A binder to this site on holo-[acyl-carrier-protein] synthase, from a gammaproteobacterium, faces a mixed chemical problem. The surface offers oily phenylalanine, isoleucine and tryptophan side chains, but among them lie arginines, a lysine and several acids. Covering the greasy parts risks leaving those charges without water or a partner.

The target's sequence is: MKILGTGIDIVEISRIAKSYERFSENFASKILHDDELIELKNSIDKVSFLAKRFAVKEAFSKALGTGIRDNVHWCKMYVRHDEKGKPILKFTDEFAQEILAEKLDVHISISDEKKYVVAQALIIEKAT

The starting nanobody, numbered sequentially rather than by an antibody scheme, is: QVQLQESGGGLVQPGGSLRLSCAASGSISGILAMGWYRQVPGKERELVATIMSDGKKEFADSARGRFTISRGNAKNTVYLQMNNLKPEDTAVYYCWSENLFFPDGETWGQGTQVTVSS

Folding the sequences together gives this model.
């Protein structure tokens, strides 16, 4: 088992607010999976929701080490929460098959304050 | 990063027309909007027109009805068609883009001069 990558991202919430205010669903749809777009519609604090998803997906992209920010892959991943409220990054379609084929185990953490969201991603190679 | 390449500025008589073009390159997948701002010496840059990646358009009041904005076939090129030009439209016109990825944020071209004079 070995660590393949780590990533961290910090997001200023007011910048998300500006982007969402101006670009609305055009902004959200570049970040969110379809299930997360439904979740956003029902969210009380939409800007905070978007900021957390942006930070997590950016942190994961950094951990993966691609160097290219590709919103197509961002729409193929989403955040679920377990029974204890722990966030878990999930993947769909061919992206999910890539994660499985590479035997990647992905761990995320999210924290926020009034002005900022911080997210971390850790990518480990699964034991066989 | 996004890079913007402008062209199409120049000298035109009042009532004339001019077409500006802007091509984006680099990290273009994250572009949310492209458009045009203008600046008269001694004043702040002001919005002229924008077009979002979904095709939604915004216009300043001074441009509404006279200017149109469109995307080229490649989708990373934006055109500003300026009709019925007036001396007060004389300015440096800057291509502008907004990007999803915050370190790249707003990007500006080098500017192209538009002069409306007899």
């Amino acid at each position: 088992m070995k660590i393949l990558g780590t990533g961290i991202d910090i997001v200023e919430i007011s910048r998300i607010a500006k982007s969402y205010e101006r670009f609305s669903e055009n902004f959200a749809s570049k970040i969110l999976h379809d299930d997360e777009l439904i979740e956003l519609k029902n969210s009380i604090d939409k800007v905070s929701f978007l900021a957390k998803r942006f930070a997590v997906k950016e942190a994961f992209s950094k951990a993966l080490g691609t160097g290219i920010r590709d919103n197509v892959h961002w729409c193929k991943m989403y955040v679920r929460h377990d029974e204890k409220g722990k966030p878990i990054l999930k993947f769909t379609d061919e992206f999910a098959q890539e994660i499985l084929a590479e035997k990647l185990d992905v761990h995320i953490s999210i924290s926020d304050e009034k002005k900022y969201v911080v997210a971390q991603a850790l990518i480990i190679e699964k034991a066989t | 990063q996004v890079q913007l390449q402008e062209s199409g500025g120049g000298l035109v008589q009042p009532g004339g027309s001019l077409r500006l073009s802007c091509a984006a390159s680099g990290s273009i997948s994250g572009i949310l909007a492209m458009g045009w701002y203008r600046q008269v010496p001694g004043k702040e840059r002001e919005l002229v027109a924008t077009i979002m990646s979904d095709g939604k358009k915004e216009f300043a009041d001074s441009a509404r009805g006279r200017f149109t904005i469109s995307r080229g076939n490649a989708k990373n090129t934006v055109y500003l068609q300026m009709n019925n030009l007036k001396p007060e439209d004389t300015a440096v016109y800057y291509c502008w883009s907004e990007n999803l990825f915050f370190p790249d944020g707003e990007t500006w071209g080098q500017g192209t001069q538009v002069t409306v004079s007899s």

Structures and outcomes here are computed, not measured, with each change judged by how its predicted interface scores. Every trial modifies the template, meaning the best design so far.

What do E58T and F102Y do together? The binder's Glu58, in CDR2, forms a salt bridge with target Arg22, while Phe102, in CDR3, rests against target Arg15, Ile16 and Phe54. Predicted binding is weaker, and the template stays. The variant has no reliable pose, so neither the lost charge nor the added hydroxyl can be singled out.

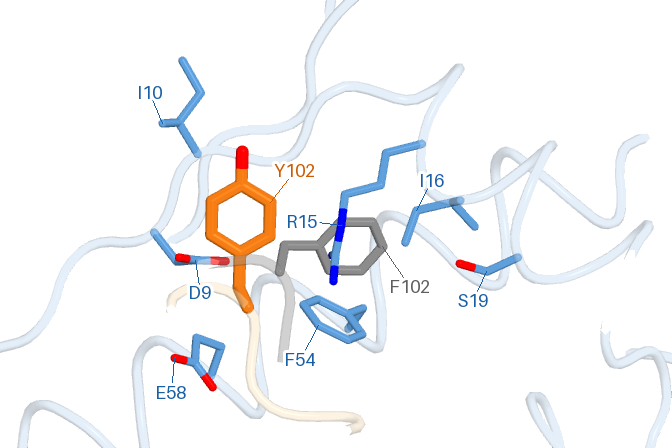
F102Y near target Arg15, Ile16 and Phe54, with the old side chain gray, the new one orange and target residues blue. In every panel, a dashed line is a polar contact in that particular model; the description keeps to bonds found in a majority of the models.

How does CDR3 take L100V and P103H? Leu100 touches target Phe27, Ile31 and Phe54, and Pro103 has no steady partner. Predicted affinity increases, making this the new template. Val100 keeps Phe27 and Ile31 and trades Phe54 for Lys30, while His103 hydrogen-bonds to the target's Glu58 and Arg69. Those polar bonds may help, though the substitutions are not separated.

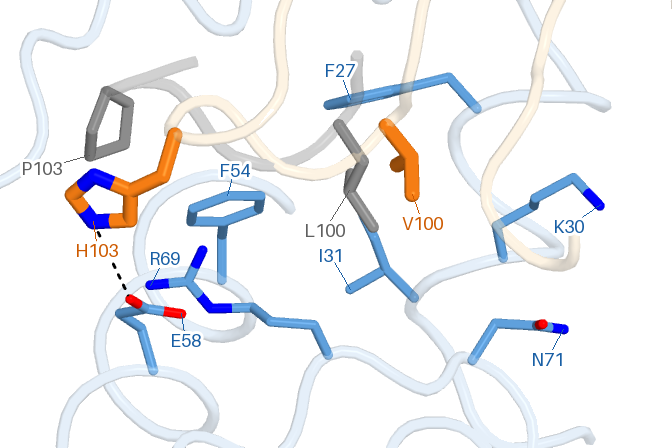
L100V and P103H with target Phe27, Lys30, Ile31, Glu58 and Arg69.

What about S29I and L32F in CDR1? Ser29 hydrogen-bonds to target Asn71 and, through its backbone, Lys30. Leu32 lies against target Phe23, Asn26 and Phe27. The pair is inferior by the score and is dropped. Phe32 adds a contact with Lys30, but Ile29 has no hydroxyl for Asn71, and CDR3 loses contacts with target Arg15, Arg69 and Asp70. These losses may outweigh the extra packing.

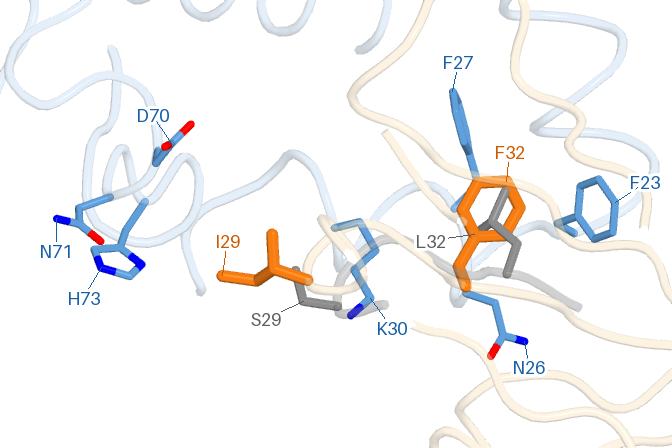
L32F and S29I beside target Phe23, Asn26, Phe27, Lys30 and Asn71.

What follows from L32G and F102M? Leu32 covers the target's Phe23 and Phe27, and Phe102 meets its Arg15, Ile16 and Phe54. Predicted binding is far weaker, so both are discarded. Gly32 only grazes Phe23 and Asn26, and Met102 retains just Arg15. Uncovering two hydrophobic patches at once is the likely cost.

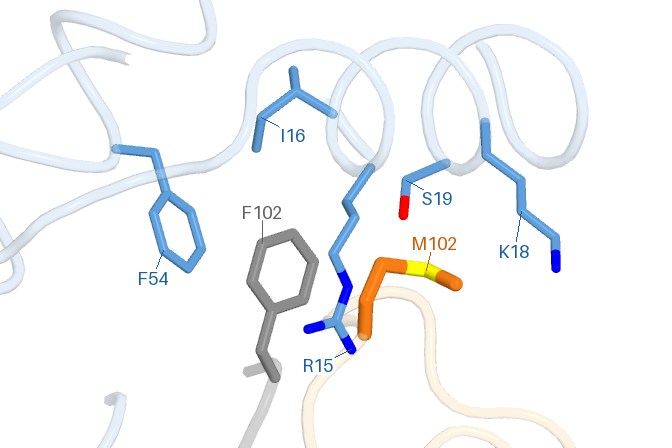
F102M near target Arg15, Ile16 and Phe54.

Where do M52Q, S53T and F101Y lead? In CDR2, Met52 touches target Phe23 and Ser53 hydrogen-bonds to Asn26. In CDR3, Phe101 sits against target Arg69, Asp70, Asn71 and Trp74. The trio is superior by the score and becomes the template. Gln52 and Thr53 keep the old contacts, Gln52 adds a bond to Asn26, and Tyr101 bonds to the target backbone at Lys30 and Asn71. Adding polar groups while preserving packing plausibly helps, even though Phe102 slips off Arg15 and Ile16.

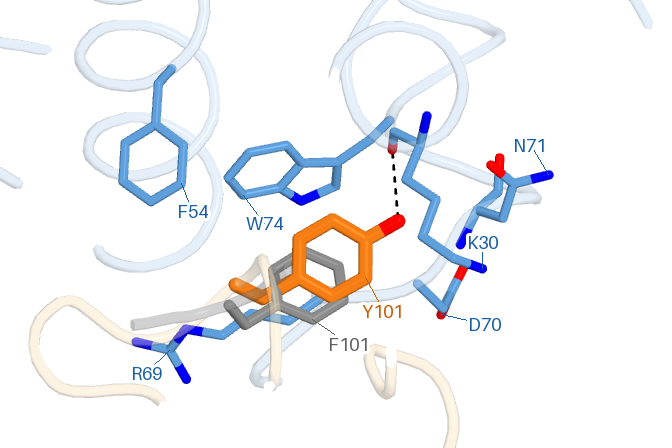
F101Y among target Lys30, Arg69, Asp70, Asn71 and Trp74.

How do D54N, H103R and D104E compare? The binder's Asp54 touches target Asn26, and Asp104 has no regular contact. His103 now bonds to target Asp9 and Arg15 and leans on Val11 and Phe54. Predicted affinity is essentially unchanged, and the template stands. Asn54 keeps its contact, Glu104 finds none, and Arg103 gives up the histidine's partners to lie near the like-charged target Lys62. The contacts do not explain why this costs so little.

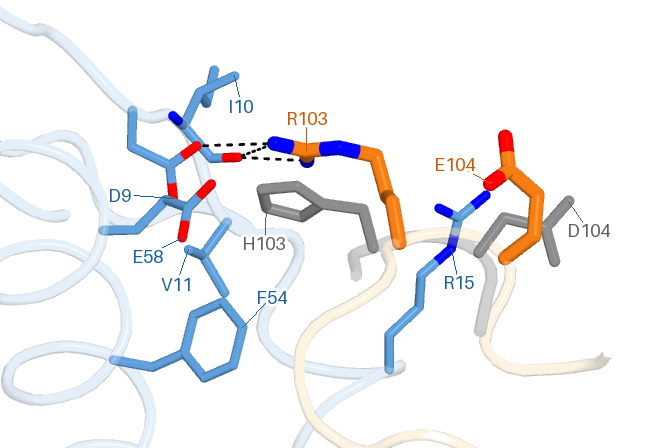
H103R and D104E near target Asp9, Val11, Arg15 and Phe54.

And V100L with H103D? Val100 contacts target Phe27, Lys30 and Ile31, while His103 sits by Asp9, Val11, Arg15 and Phe54. The score is about level, and neither substitution is kept. Leu100 regains Phe54 in place of Lys30. Asp103 forms a salt bridge with target Arg69 but approaches the target's Glu58, so attraction and repulsion may roughly cancel.

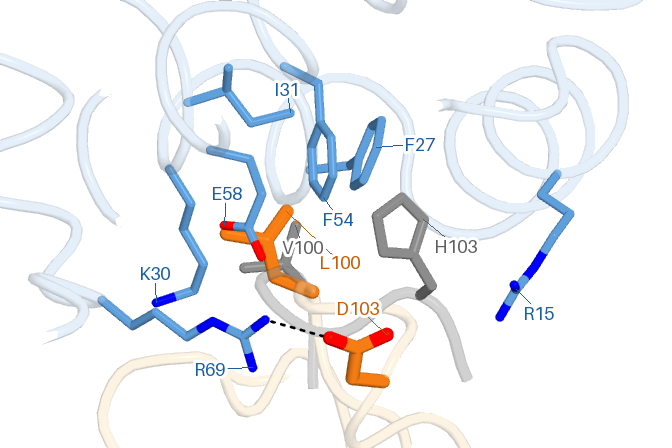
V100L and H103D with target Phe27, Ile31, Phe54, Glu58 and Arg69.

What comes of G30S, F102V and D104E? Gly30 in CDR1 and Asp104 lack steady contacts, and Phe102 now touches only target Arg69. Predicted binding is stronger, and all three enter the template. Val102 settles against target Arg15, Ile16, Phe27 and Phe54, with a backbone bond to Arg15. Glu104 pairs with Arg69, Ser30 brushes Asn71, and neighboring Ser29 bonds to it. A compact branched side chain may fit this patch well, although the credit cannot be divided.

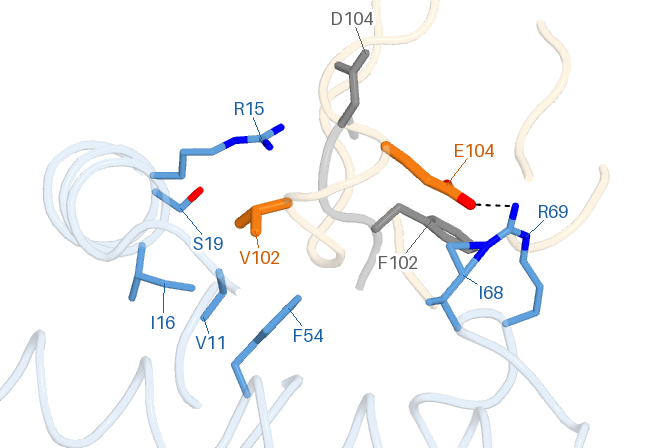
F102V and D104E near target Arg15, Ile16, Phe54 and Arg69, with the old binder laid onto the new pose.

What happens with S29F and E58D? Ser29 bonds to target Lys30 and Asn71, and the binder's Glu58 pairs with target Arg22. Predicted affinity decreases, leaving the template as it is. Phe29 keeps only the backbone bond to Lys30, and Asp58, one carbon shorter, no longer holds Arg22. Either lost polar link could contribute.

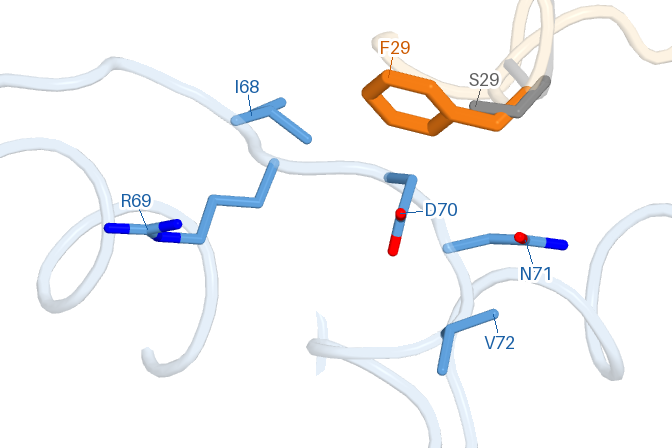
S29F beside target Arg69, Asp70 and Asn71.

How do L32I, Q52H and E98L fare? All three binder residues touch target Phe23. Leu32 also meets Asn26, Phe27 and Lys30, and both its backbone and Gln52 bond to Asn26. This variant is inferior by the score and is set aside. The replacements all still reach Phe23, but both of those bonds vanish, along with Ile32's contact with Lys30. Covering the ring seems insufficient without the polar contacts around it.

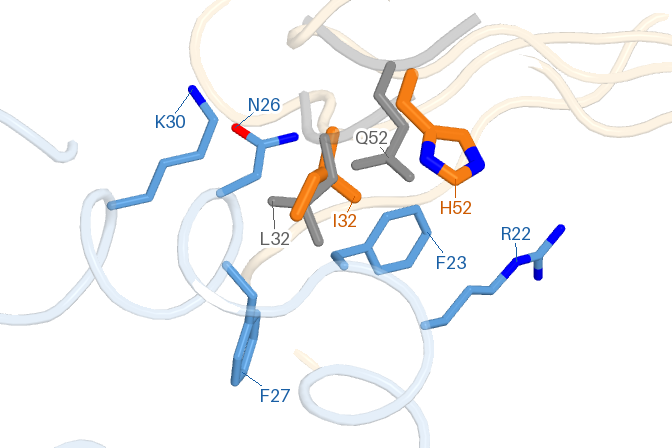
L32I and Q52H with target Phe23, Asn26, Phe27 and Lys30.

What if CDR1 takes S27D, I31E and L32F? The binder's Ser27 has no steady contact, its Ile31 skims target Lys30, and Leu32 spans target Phe23, Asn26, Phe27 and Lys30. Predicted binding is much weaker, and nothing carries forward. With no dependable pose, it is unclear whether the two acids or the ring disturb the loop.

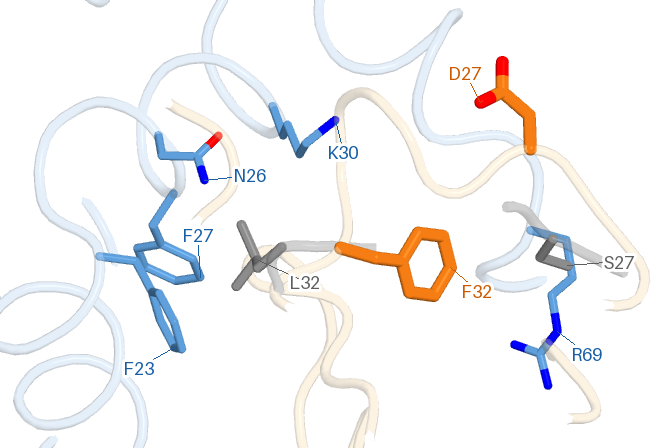
L32F and S27D near target Phe23, Asn26, Phe27 and Lys30, with the variant laid onto the earlier design's pose.

What is the effect of E58D with Y101R? Binder Glu58 pairs with target Arg22, and Tyr101, in this model, only lightly touches target Phe54 and Arg69. Predicted affinity holds about steady, so the template is retained. Asp58 again loses Arg22, but Arg101 forms a salt bridge with the target's Glu58, bonds to Arg69's backbone and lies against Asn71 and Trp74. One ion pair may compensate for the other.

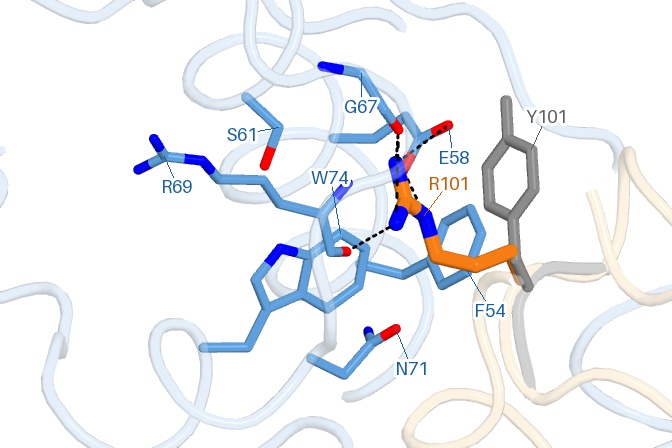
Y101R among target Glu58, Arg69, Asn71 and Trp74.

What do K57L and G105P bring? Neither Lys57 in CDR2 nor Gly105 in CDR3 steadily touches the target. The pair is superior by the score and joins the template. The new residues make no steady contact either. Elsewhere, the backbones of Ser29 and Ser30 bond to target Asn71 and binder Glu98 pairs with target Arg22, while Gln52 and Asp54 release Asn26 and Glu104 releases Arg69. Proline may stiffen CDR3, but the contacts offer no direct explanation.

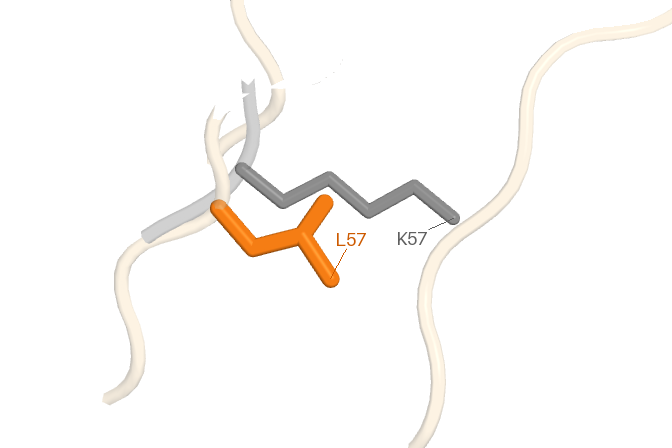
K57L, with no target residue close enough to be drawn.

How does the interface respond to L32Y, T53D and V100I? Leu32 covers target Phe23, Asn26, Phe27 and Lys30, Thr53 bonds to Asn26, and Val100 meets target Phe27, Lys30 and Ile31. Predicted affinity decreases sharply, and the template stays. Tyr32 keeps the packing but loses the backbone bond to Asn26, Asp53 turns to Lys30, and Ile100 exchanges Phe27 for Trp74. Binder Glu98 also loses Arg22, and Tyr101 loses Asp70 and Asn71, suggesting that the larger side chains shift the loops.

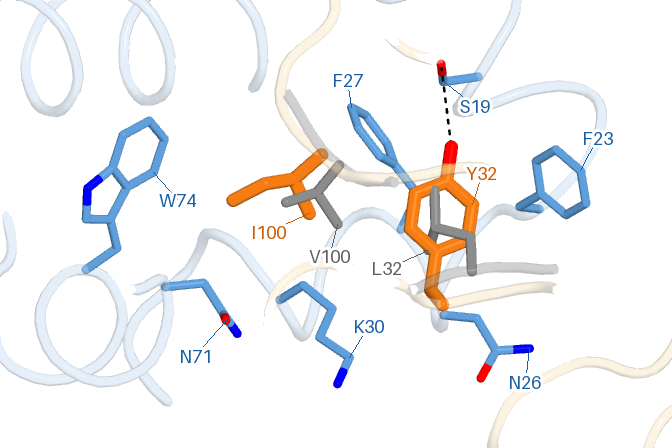
L32Y and V100I with target Phe23, Asn26, Phe27, Lys30 and Trp74.

What about L32W and T53Y? Leu32 sits on the target's Phe23 and Phe27, and both it and Thr53 bond to Asn26. The variant is far inferior by the score and is not kept. No trustworthy pose emerges, though two large rings crowding the same helix is a plausible cause.

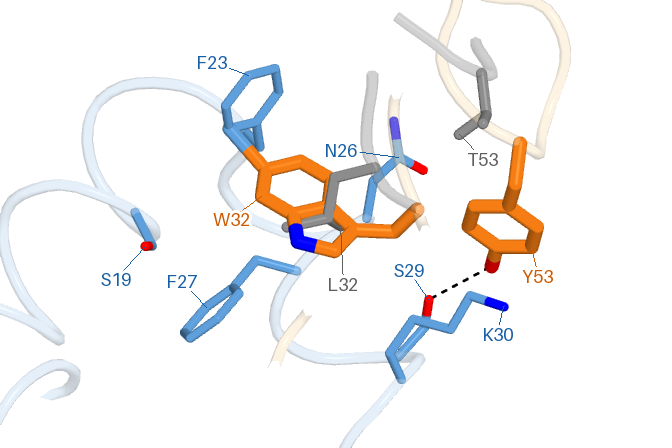
L32W and T53Y beside target Phe23, Asn26, Phe27 and Lys30.

The best design overall is the template formed by adding K57L and G105P. It also carries G30S, M52Q, S53T, L100V, F101Y, F102V, P103H and D104E. Its interface is confidently modelled, and its predicted binding is far stronger than the starting design's.

Its sequence is: QVQLQESGGGLVQPGGSLRLSCAASGSISSILAMGWYRQVPGKERELVATIQTDGKLEFADSARGRFTISRGNAKNTVYLQMNNLKPEDTAVYYCWSENVYVHEPETWGQGTQVTVSS

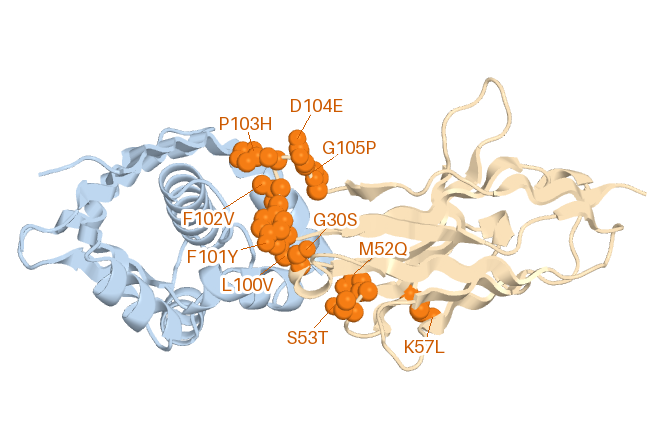
The whole final complex, with the target pale blue, the binder pale orange and side chains that differ from the start as orange spheres.

The predictions favor modest aliphatic side chains over this target's hydrophobic core: Leu32 on Phe23 and Phe27, Val100 on Phe27 and Ile31, and Val102 on Ile16 and Phe54. Around them, they favor small or neutral hydrogen-bonding residues, with Ser29 at target Asn71, Thr53 at Asn26, Gln52 at Arg22's backbone and Tyr101 at Asn71 and Trp74. His103 suits target Asp9, although charged replacements there appear tolerated. The binder's Glu58 and Glu98 supply acids long enough to reach target Arg22.

The changes to avoid are bulky hydrophobic residues at binder position 29, a shortened side chain at 58 without compensation, and glycine, isoleucine or aromatic rings at 32. Every variant that replaces Leu32 has weaker predicted binding, though each carries other substitutions too.